Editing a minibinder against a Paenibacillus regulator

The target is a helix-turn-helix transcriptional regulator from Paenibacillus.

Target sequence: MLSLLVESGPETPTLQRESRAEIYVEQVIDFIEMNFSQKITIEDIAHLIGLNRSYLCSLFKQQMNISIQDYLIRYRMDMAAKMLGSTDLSIGDIARSVGYADPLLFSKMFKKVKGASPKHYRSATALT

Starting minibinder: DEKTYEEFKKALPAYQKLKKRSKKLIRRLAKQNGFNKKFVRSLKYEFSIEFDLFLYKFDIIIRKLR

Modelled complex:
Amino acid sequence: MLSLLVESGPETPTLQRESRAEIYVEQVIDFIEMNFSQKITIEDIAHLIGLNRSYLCSLFKQQMNISIQDYLIRYRMDMAAKMLGSTDLSIGDIARSVGYADPLLFSKMFKKVKGASPKHYRSATALT
Amino acid sequence: DEKTYEEFKKALPAYQKLKKRSKKLIRRLAKQNGFNKKFVRSLKYEFSIEFDLFLYKFDIIIRKLR
């Protein structure tokens, strides 16, 4: 049971240093992903990171091509879509679980982002 | 029961720390294998969604057992 040691040469494309901008963007993403079920303001994120709000917004948009707010909405709706497809929770329970106190507002935003109401989306994902 | 729920709540910070460490590892391994930044970011995003979904399902089950 002798293993040959196979030396694979490093096939690293350019190892890139993370820029300070990339570090800040990752901090925003981590904050959103940790706190998406609660109210989030951009001011809270900027304060935590220690940056000016306008600068943080610009930086995030440049790196991500979407705003911080749109990222939060997308994460919440993607999470909700997973819950719709894999749980039997009510639409209201899902809305609250992803940070929407008002199920009607949640449903409107979900349809805007995903192209169908939550109820219709759930039915469609059950089809083969 | 209430003790199990309290233990879960106490463990949440450790789960979030594990999530962050896992995202860093995914980034490192994907870059070592030549995947571009856009793909790596997409992979970390999908990991984050599934990680949170798992914890959320577990939290729901525990809350319903209270």

All structures and binding outcomes here are computer predictions, not measurements.

1. Problem: The template, meaning the best design so far, is initially the starting minibinder. In its second helix, Tyr45 packs against target Tyr71, Tyr75 and Asp78 and hydrogen-bonds to Asp78, Leu53 touches target Met79, Lys82 and Met83, and Lys64 has no steady partner. Is Y45Q/L53M/K64V predicted to be beneficial? Solution: No, it is strongly detrimental, leaving no reliable pose. Losing the aromatic ring may matter, but the edits cannot be separated.

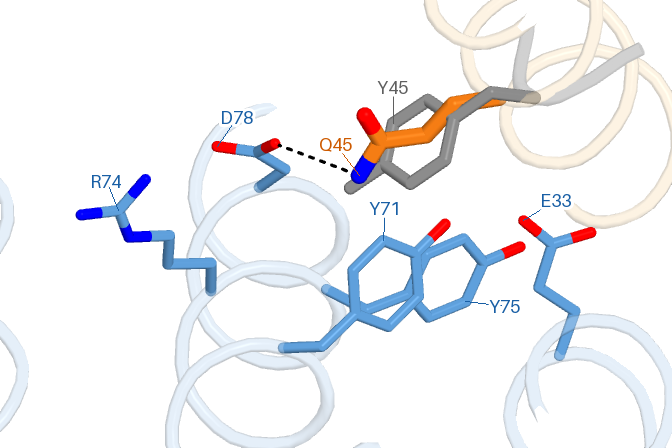
Y45Q near target Tyr71, Tyr75 and Asp78, with the old side chain gray, the new one orange and target residues blue. In every panel, a dashed line is a polar contact in that particular model; only those that persist from model to model count as bonds in the text.

2. Problem: Binder Glu50, in helix 2, forms a salt bridge with target Lys82. Rate E50R for predicted binding: helps, hurts, or neutral? Solution: It hurts. Arg50 puts a positive charge beside Lys82, probably turning attraction into repulsion.

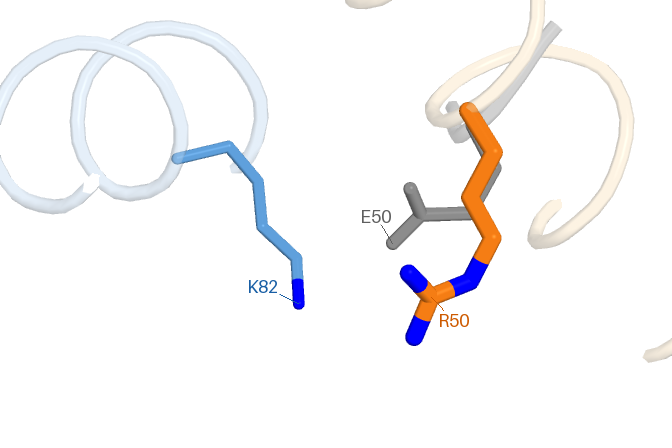
E50R beside target Lys82.

3. Problem: Binder Lys23, in helix 1, pairs with target Asp30 and Glu33, Lys44 in helix 2 pairs with target Glu26, and Tyr45 lies against the target's tyrosines. Would K23H/K44R/Y45H leave predicted binding unaffected? Solution: No, it would drop sharply, with no dependable pose. Histidine is mostly uncharged and smaller than tyrosine, so both salt bridges and packing may suffer.

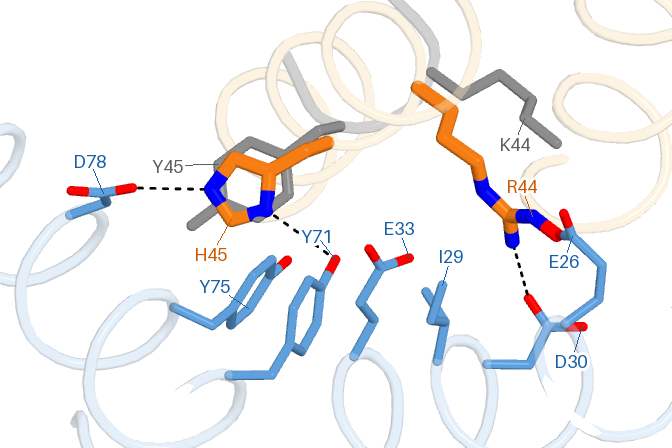
Y45H and K44R with target Glu26, Asp30, Tyr71, Tyr75 and Asp78.

4. Problem: Binder Ile49, in helix 2, nestles against target Tyr75, Asp78, Met79 and Lys82. Does I49L improve predicted recognition? Solution: Yes, and this mutant becomes the template. Leu49 keeps the same partners, while binder Glu46 gains a salt bridge to Lys82. Leucine branches farther from the backbone, which may suit both the helix and this site.

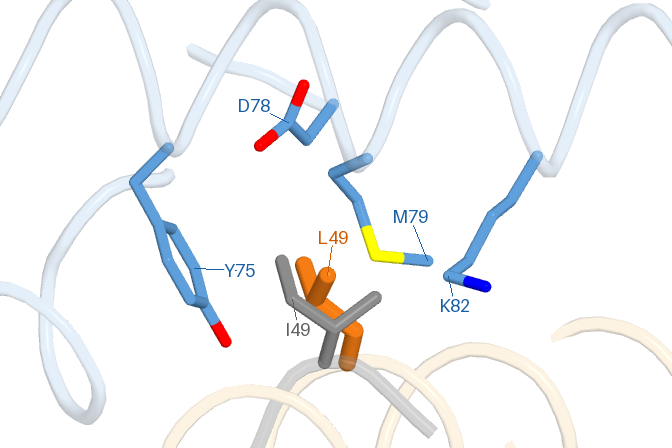
I49L among target Tyr75, Asp78, Met79 and Lys82.

5. Problem: In binder helix 2, Arg41 pairs with target Glu26 and touches Ile29 and Met64, Lys44 pairs with target Glu26 and Asp30, and Tyr45 meets target Tyr71, Tyr75 and Asp78. Would one expect R41S/K44E/Y45K to bind less well than the template? Solution: Yes, far weaker binding is predicted, and no credible pose emerges. Removing two positive charges from an acidic patch, adding a negative one and losing the ring could all contribute.

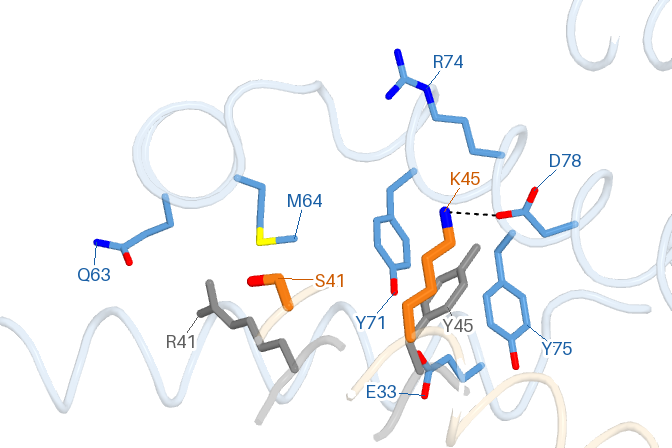
Y45K and R41S with target Met64, Tyr71, Tyr75 and Asp78.

6. Problem: Binder Leu49 sits against target Tyr75, Asp78, Met79 and Lys82. Can L49Y be regarded as beneficial in the model? Solution: No, it is severely detrimental, and the pose becomes uncertain. A site that accepts isoleucine and leucine probably lacks room for tyrosine.

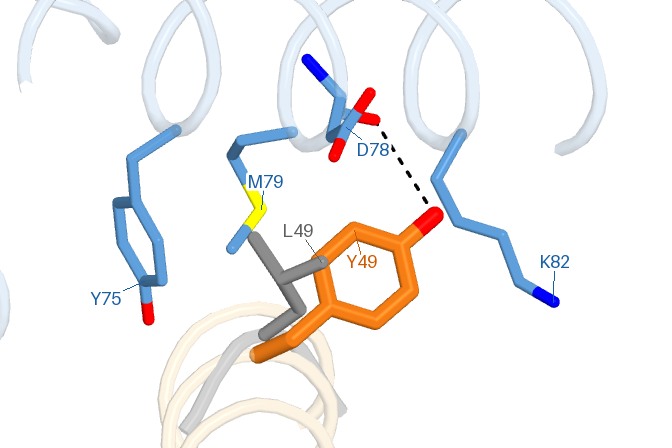
L49Y among target Tyr75, Asp78, Met79 and Lys82.

7. Problem: In binder helix 1, Gln16 rests on target Met34 and Lys20 grazes it. In helix 2, Tyr56 touches target Met83 and Ser97. Does Q16Y/K20L/Y56F help, hurt or leave unchanged the predicted binding? Solution: It helps, and all three edits enter the template. Tyr16 stays on Met34, Leu20 contacts Met34 and Asp30, and Phe56 retains Met83. Binder Ser48 and Asp52 gain hydrogen bonds to target Tyr75, although Ser48 stops packing on target Glu33. Better nonpolar cover for the methionines is plausible, but no single edit can be credited.

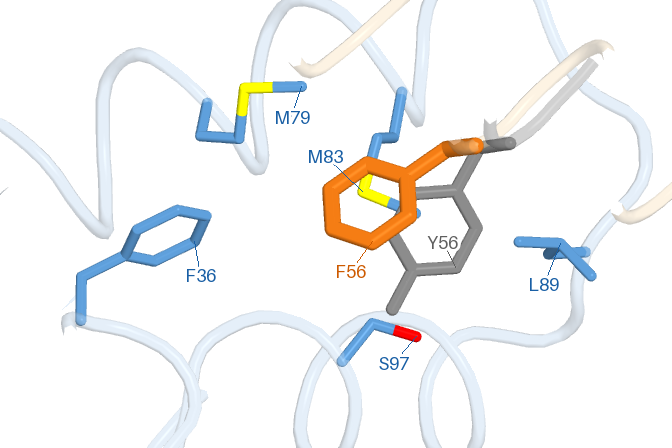
Y56F near target Met79, Met83, Leu89 and Ser97.

8. Problem: Binder Tyr16 and Lys19, in helix 1, touch target Met34, and Lys19 hydrogen-bonds to the backbone of target Glu33. Lys57, in helix 2, touches target Ser86. Is it true that Y16L/K19Q/K57M would leave modelled binding unaffected? Solution: No, it would fall steeply, with no trustworthy pose. Disturbed contacts around Met34 are one possible cause.

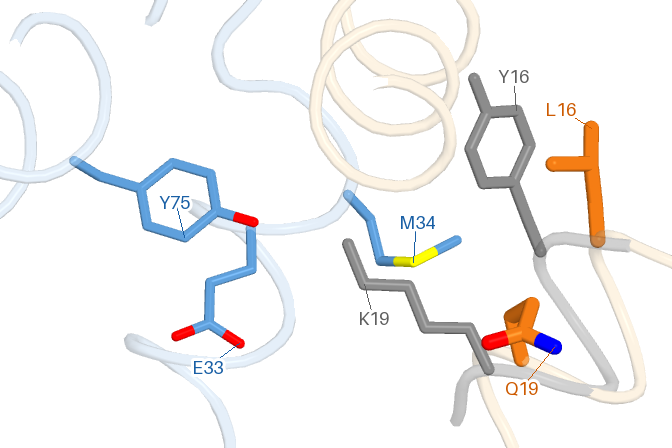
K19Q and Y16L, overlaid on the template's pose, near target Glu33 and Met34.

9. Problem: Along binder helix 2, Lys37 pairs with target Glu22, Tyr45 contacts target Tyr71, Tyr75 and Asp78, and Ile60 touches target Leu89. Does K37R/Y45V/I60R confer better predicted recognition? Solution: No, recognition worsens greatly and the pose is unresolved. Valine cannot match tyrosine's reach or hydrogen bond, and arginine may be a poor neighbor for Leu89.

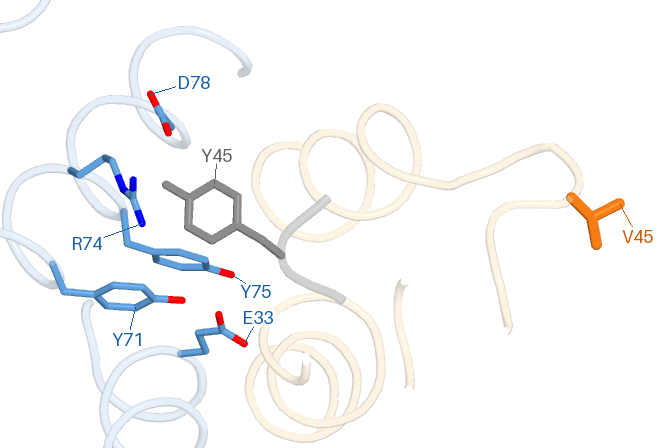
Y45V, overlaid on the template's pose, near target Tyr71, Tyr75 and Asp78.

10. Problem: In binder helix 1, Leu20 covers target Asp30 and Met34, while Asn33 has no steady partner. Ile60, in helix 2, meets target Leu89. Is L20R/N33E/I60V predicted to bind less well than the template? Solution: Yes, weaker binding is predicted. Arg20 only brushes Met34, binder Glu33 makes no lasting contact, and Val60 keeps Leu89. Binder Ser48 regains its packing on target Glu33. Reduced cover of Met34 may explain the decline, though that edit is not isolated.

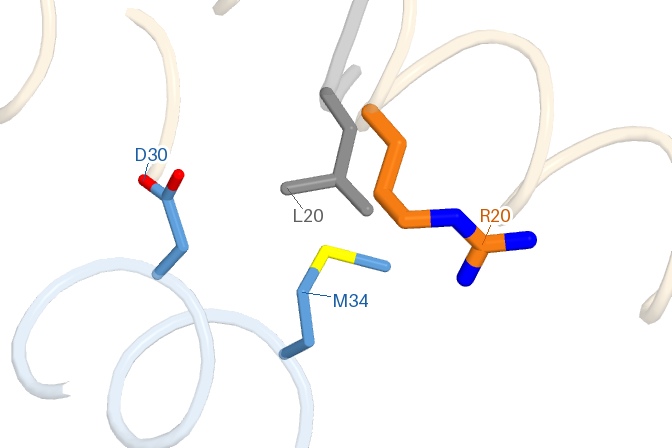
L20R near target Asp30 and Met34.

11. Problem: Binder Lys31, in helix 1, skims target Leu15, Gln16 and Glu18. Binder Glu46 pairs with target Lys82, and Leu49 packs between target Tyr75 and Lys82. Is K31R/E46R/L49R computed to benefit engagement? Solution: No, it is highly detrimental, with no convincing pose. Two arginines near Lys82, one in a snug packing site, probably bring repulsion and crowding.

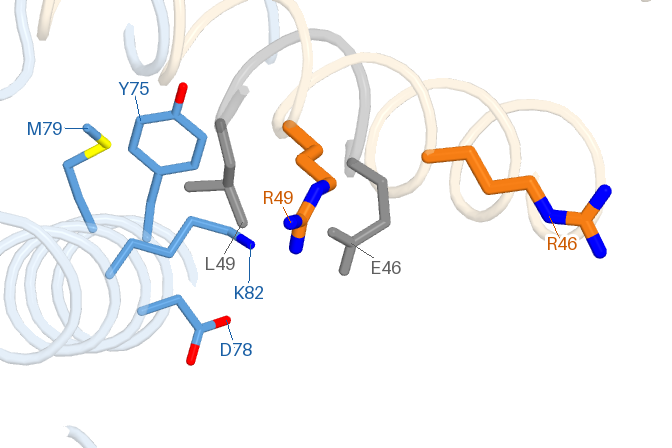
L49R and E46R, overlaid on the template's pose, near target Tyr75, Met79 and Lys82.

12. Problem: Binder Lys19 contacts target Glu33 and Met34, while Leu49 and Leu53 together cover target Tyr75, Asp78, Met79, Lys82 and Met83. Rate K19Q/L49E/L53D for predicted binding: helps, hurts, or neutral? Solution: It hurts badly, and no firm pose is found. Burying carboxylates against methionines is likely costly, even with Lys82 nearby.

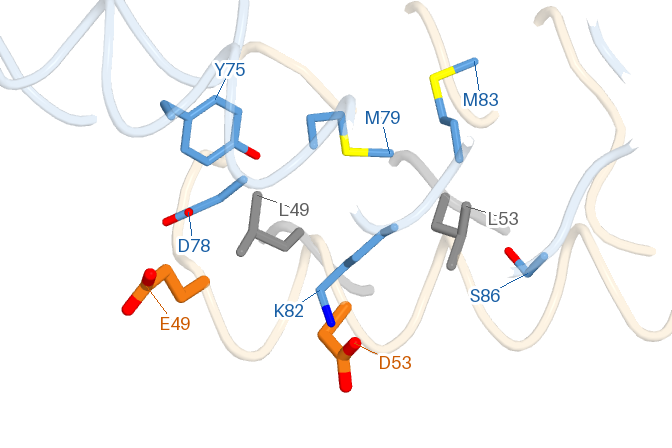
L49E and L53D, overlaid on the template's pose, near target Tyr75, Met79, Lys82 and Met83.

13. Problem: Binder Asp52, in helix 2, touches target Phe36 and Met79 and hydrogen-bonds to target Tyr75. Would D52N leave predicted binding unaffected? Solution: Yes, essentially, so the template stands. Asn52 keeps those contacts and adds a hydrogen bond to the backbone of target Glu33. Binder Ser48 gains packing on Glu33 while Leu53 loses Met79, so gains and losses may cancel.

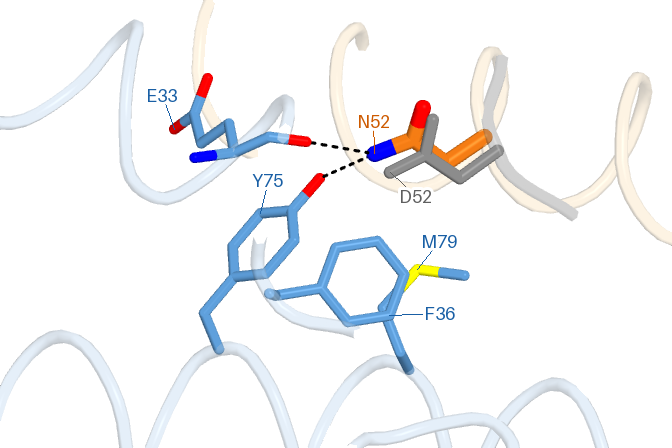
D52N among target Glu33, Phe36, Tyr75 and Met79.

14. Problem: Binder Leu53 lies on target Met79, Lys82 and Met83. Does L53M improve modelled recognition? Solution: No, recognition is about the same, and the template is retained. Met53 reaches the same partners, suggesting either nonpolar chain fits. Binder Glu46 loses its bridge to Lys82, and binder Lys57 loses target Ser86.

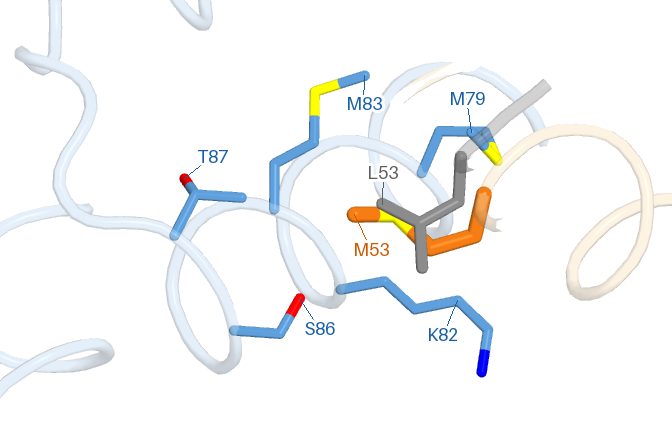
L53M against target Met79, Lys82 and Met83.

15. Problem: In binder helix 2, Leu53 touches target Met79, Lys82 and Met83, Leu55 has no steady partner, and Ile60 touches target Leu89. Would one expect L53M/L55I/I60L to bind less well than the template? Solution: No, better binding is expected, and this mutant becomes the template. All three positions keep their contact patterns, while binder Glu46 loses its bridge to Lys82. Since L53M alone is neutral, the gain presumably involves the other edits or the combination, but the contacts do not explain it.

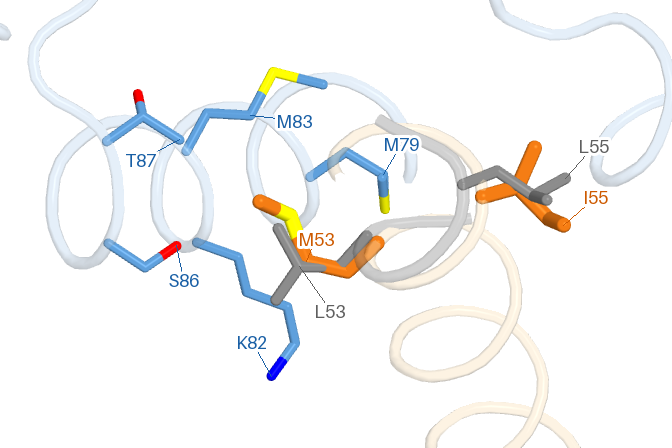
L53M and L55I with target Met79, Lys82 and Met83.

16. Problem: In the updated template, binder Asp52 still touches target Phe36 and Met79 and hydrogen-bonds to Tyr75. Is D52N predicted to be beneficial here? Solution: No, it is detrimental. Asn52 makes the same contacts as in mutant 13, including the extra bond to target Glu33, so they do not explain the decline. The edit's effect may depend on neighboring binder residues.

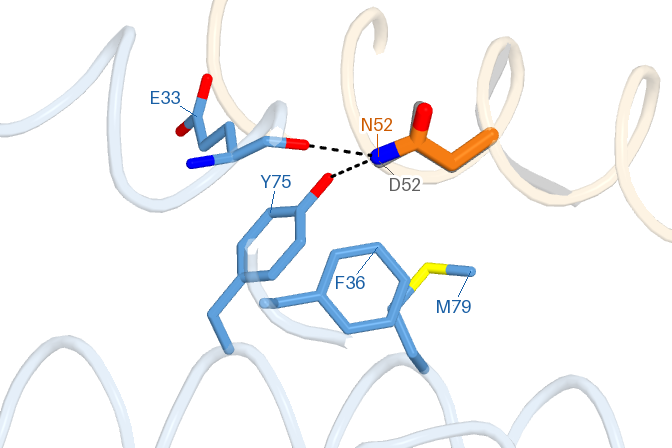
D52N with target Glu33, Phe36, Tyr75 and Met79.

17. Problem: Binder Leu25, in helix 1, makes no steady target contact. How does L25E rate for predicted binding: helps, hurts, or neutral? Solution: It hurts greatly, leaving no reliable pose. Interface contacts offer no explanation; Leu25 may help hold the binder's helices together.

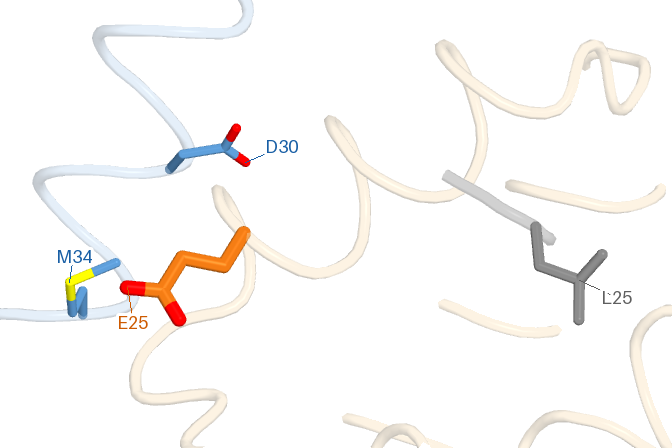
L25E, overlaid on the template's pose, with target Asp30 and Met34.

The best design is mutant 15, carrying Q16Y/K20L/I49L/L53M/L55I/Y56F/I60L. It has a confidently modelled interface and is predicted to bind far better than the start.

Final minibinder: DEKTYEEFKKALPAYYKLKLRSKKLIRRLAKQNGFNKKFVRSLKYEFSLEFDMFIFKFDLIIRKLR

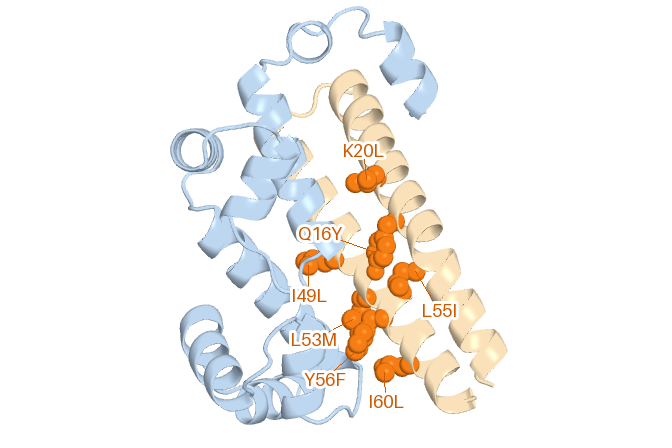
The final complex, with the target pale blue, the binder pale orange and side chains that differ from the start as orange spheres.

The predictions favor a nonpolar strip along binder helix 2: leucine at 49, leucine or methionine at 53, Phe56 and Leu60, covering target Tyr75, Met79, Met83 and Leu89. Binder Tyr16 and Leu20 similarly cover target Met34. Tyr45 appears worth keeping against target Tyr71, Tyr75 and Asp78, although it is only ever replaced alongside other edits.

Around this core, the models favor binder Ser48 and Asp52 hydrogen-bonding to target Tyr75, and Glu50 pairing with target Lys82. Positive side chains at binder positions 23, 27, 37 and 44 complement the target's acidic Glu18, Glu22, Glu26, Asp30 and Glu33. The predictions disfavor positive charge facing Lys82, tyrosine at 49, combinations that put charges in the nonpolar strip, and glutamate in place of binder Leu25.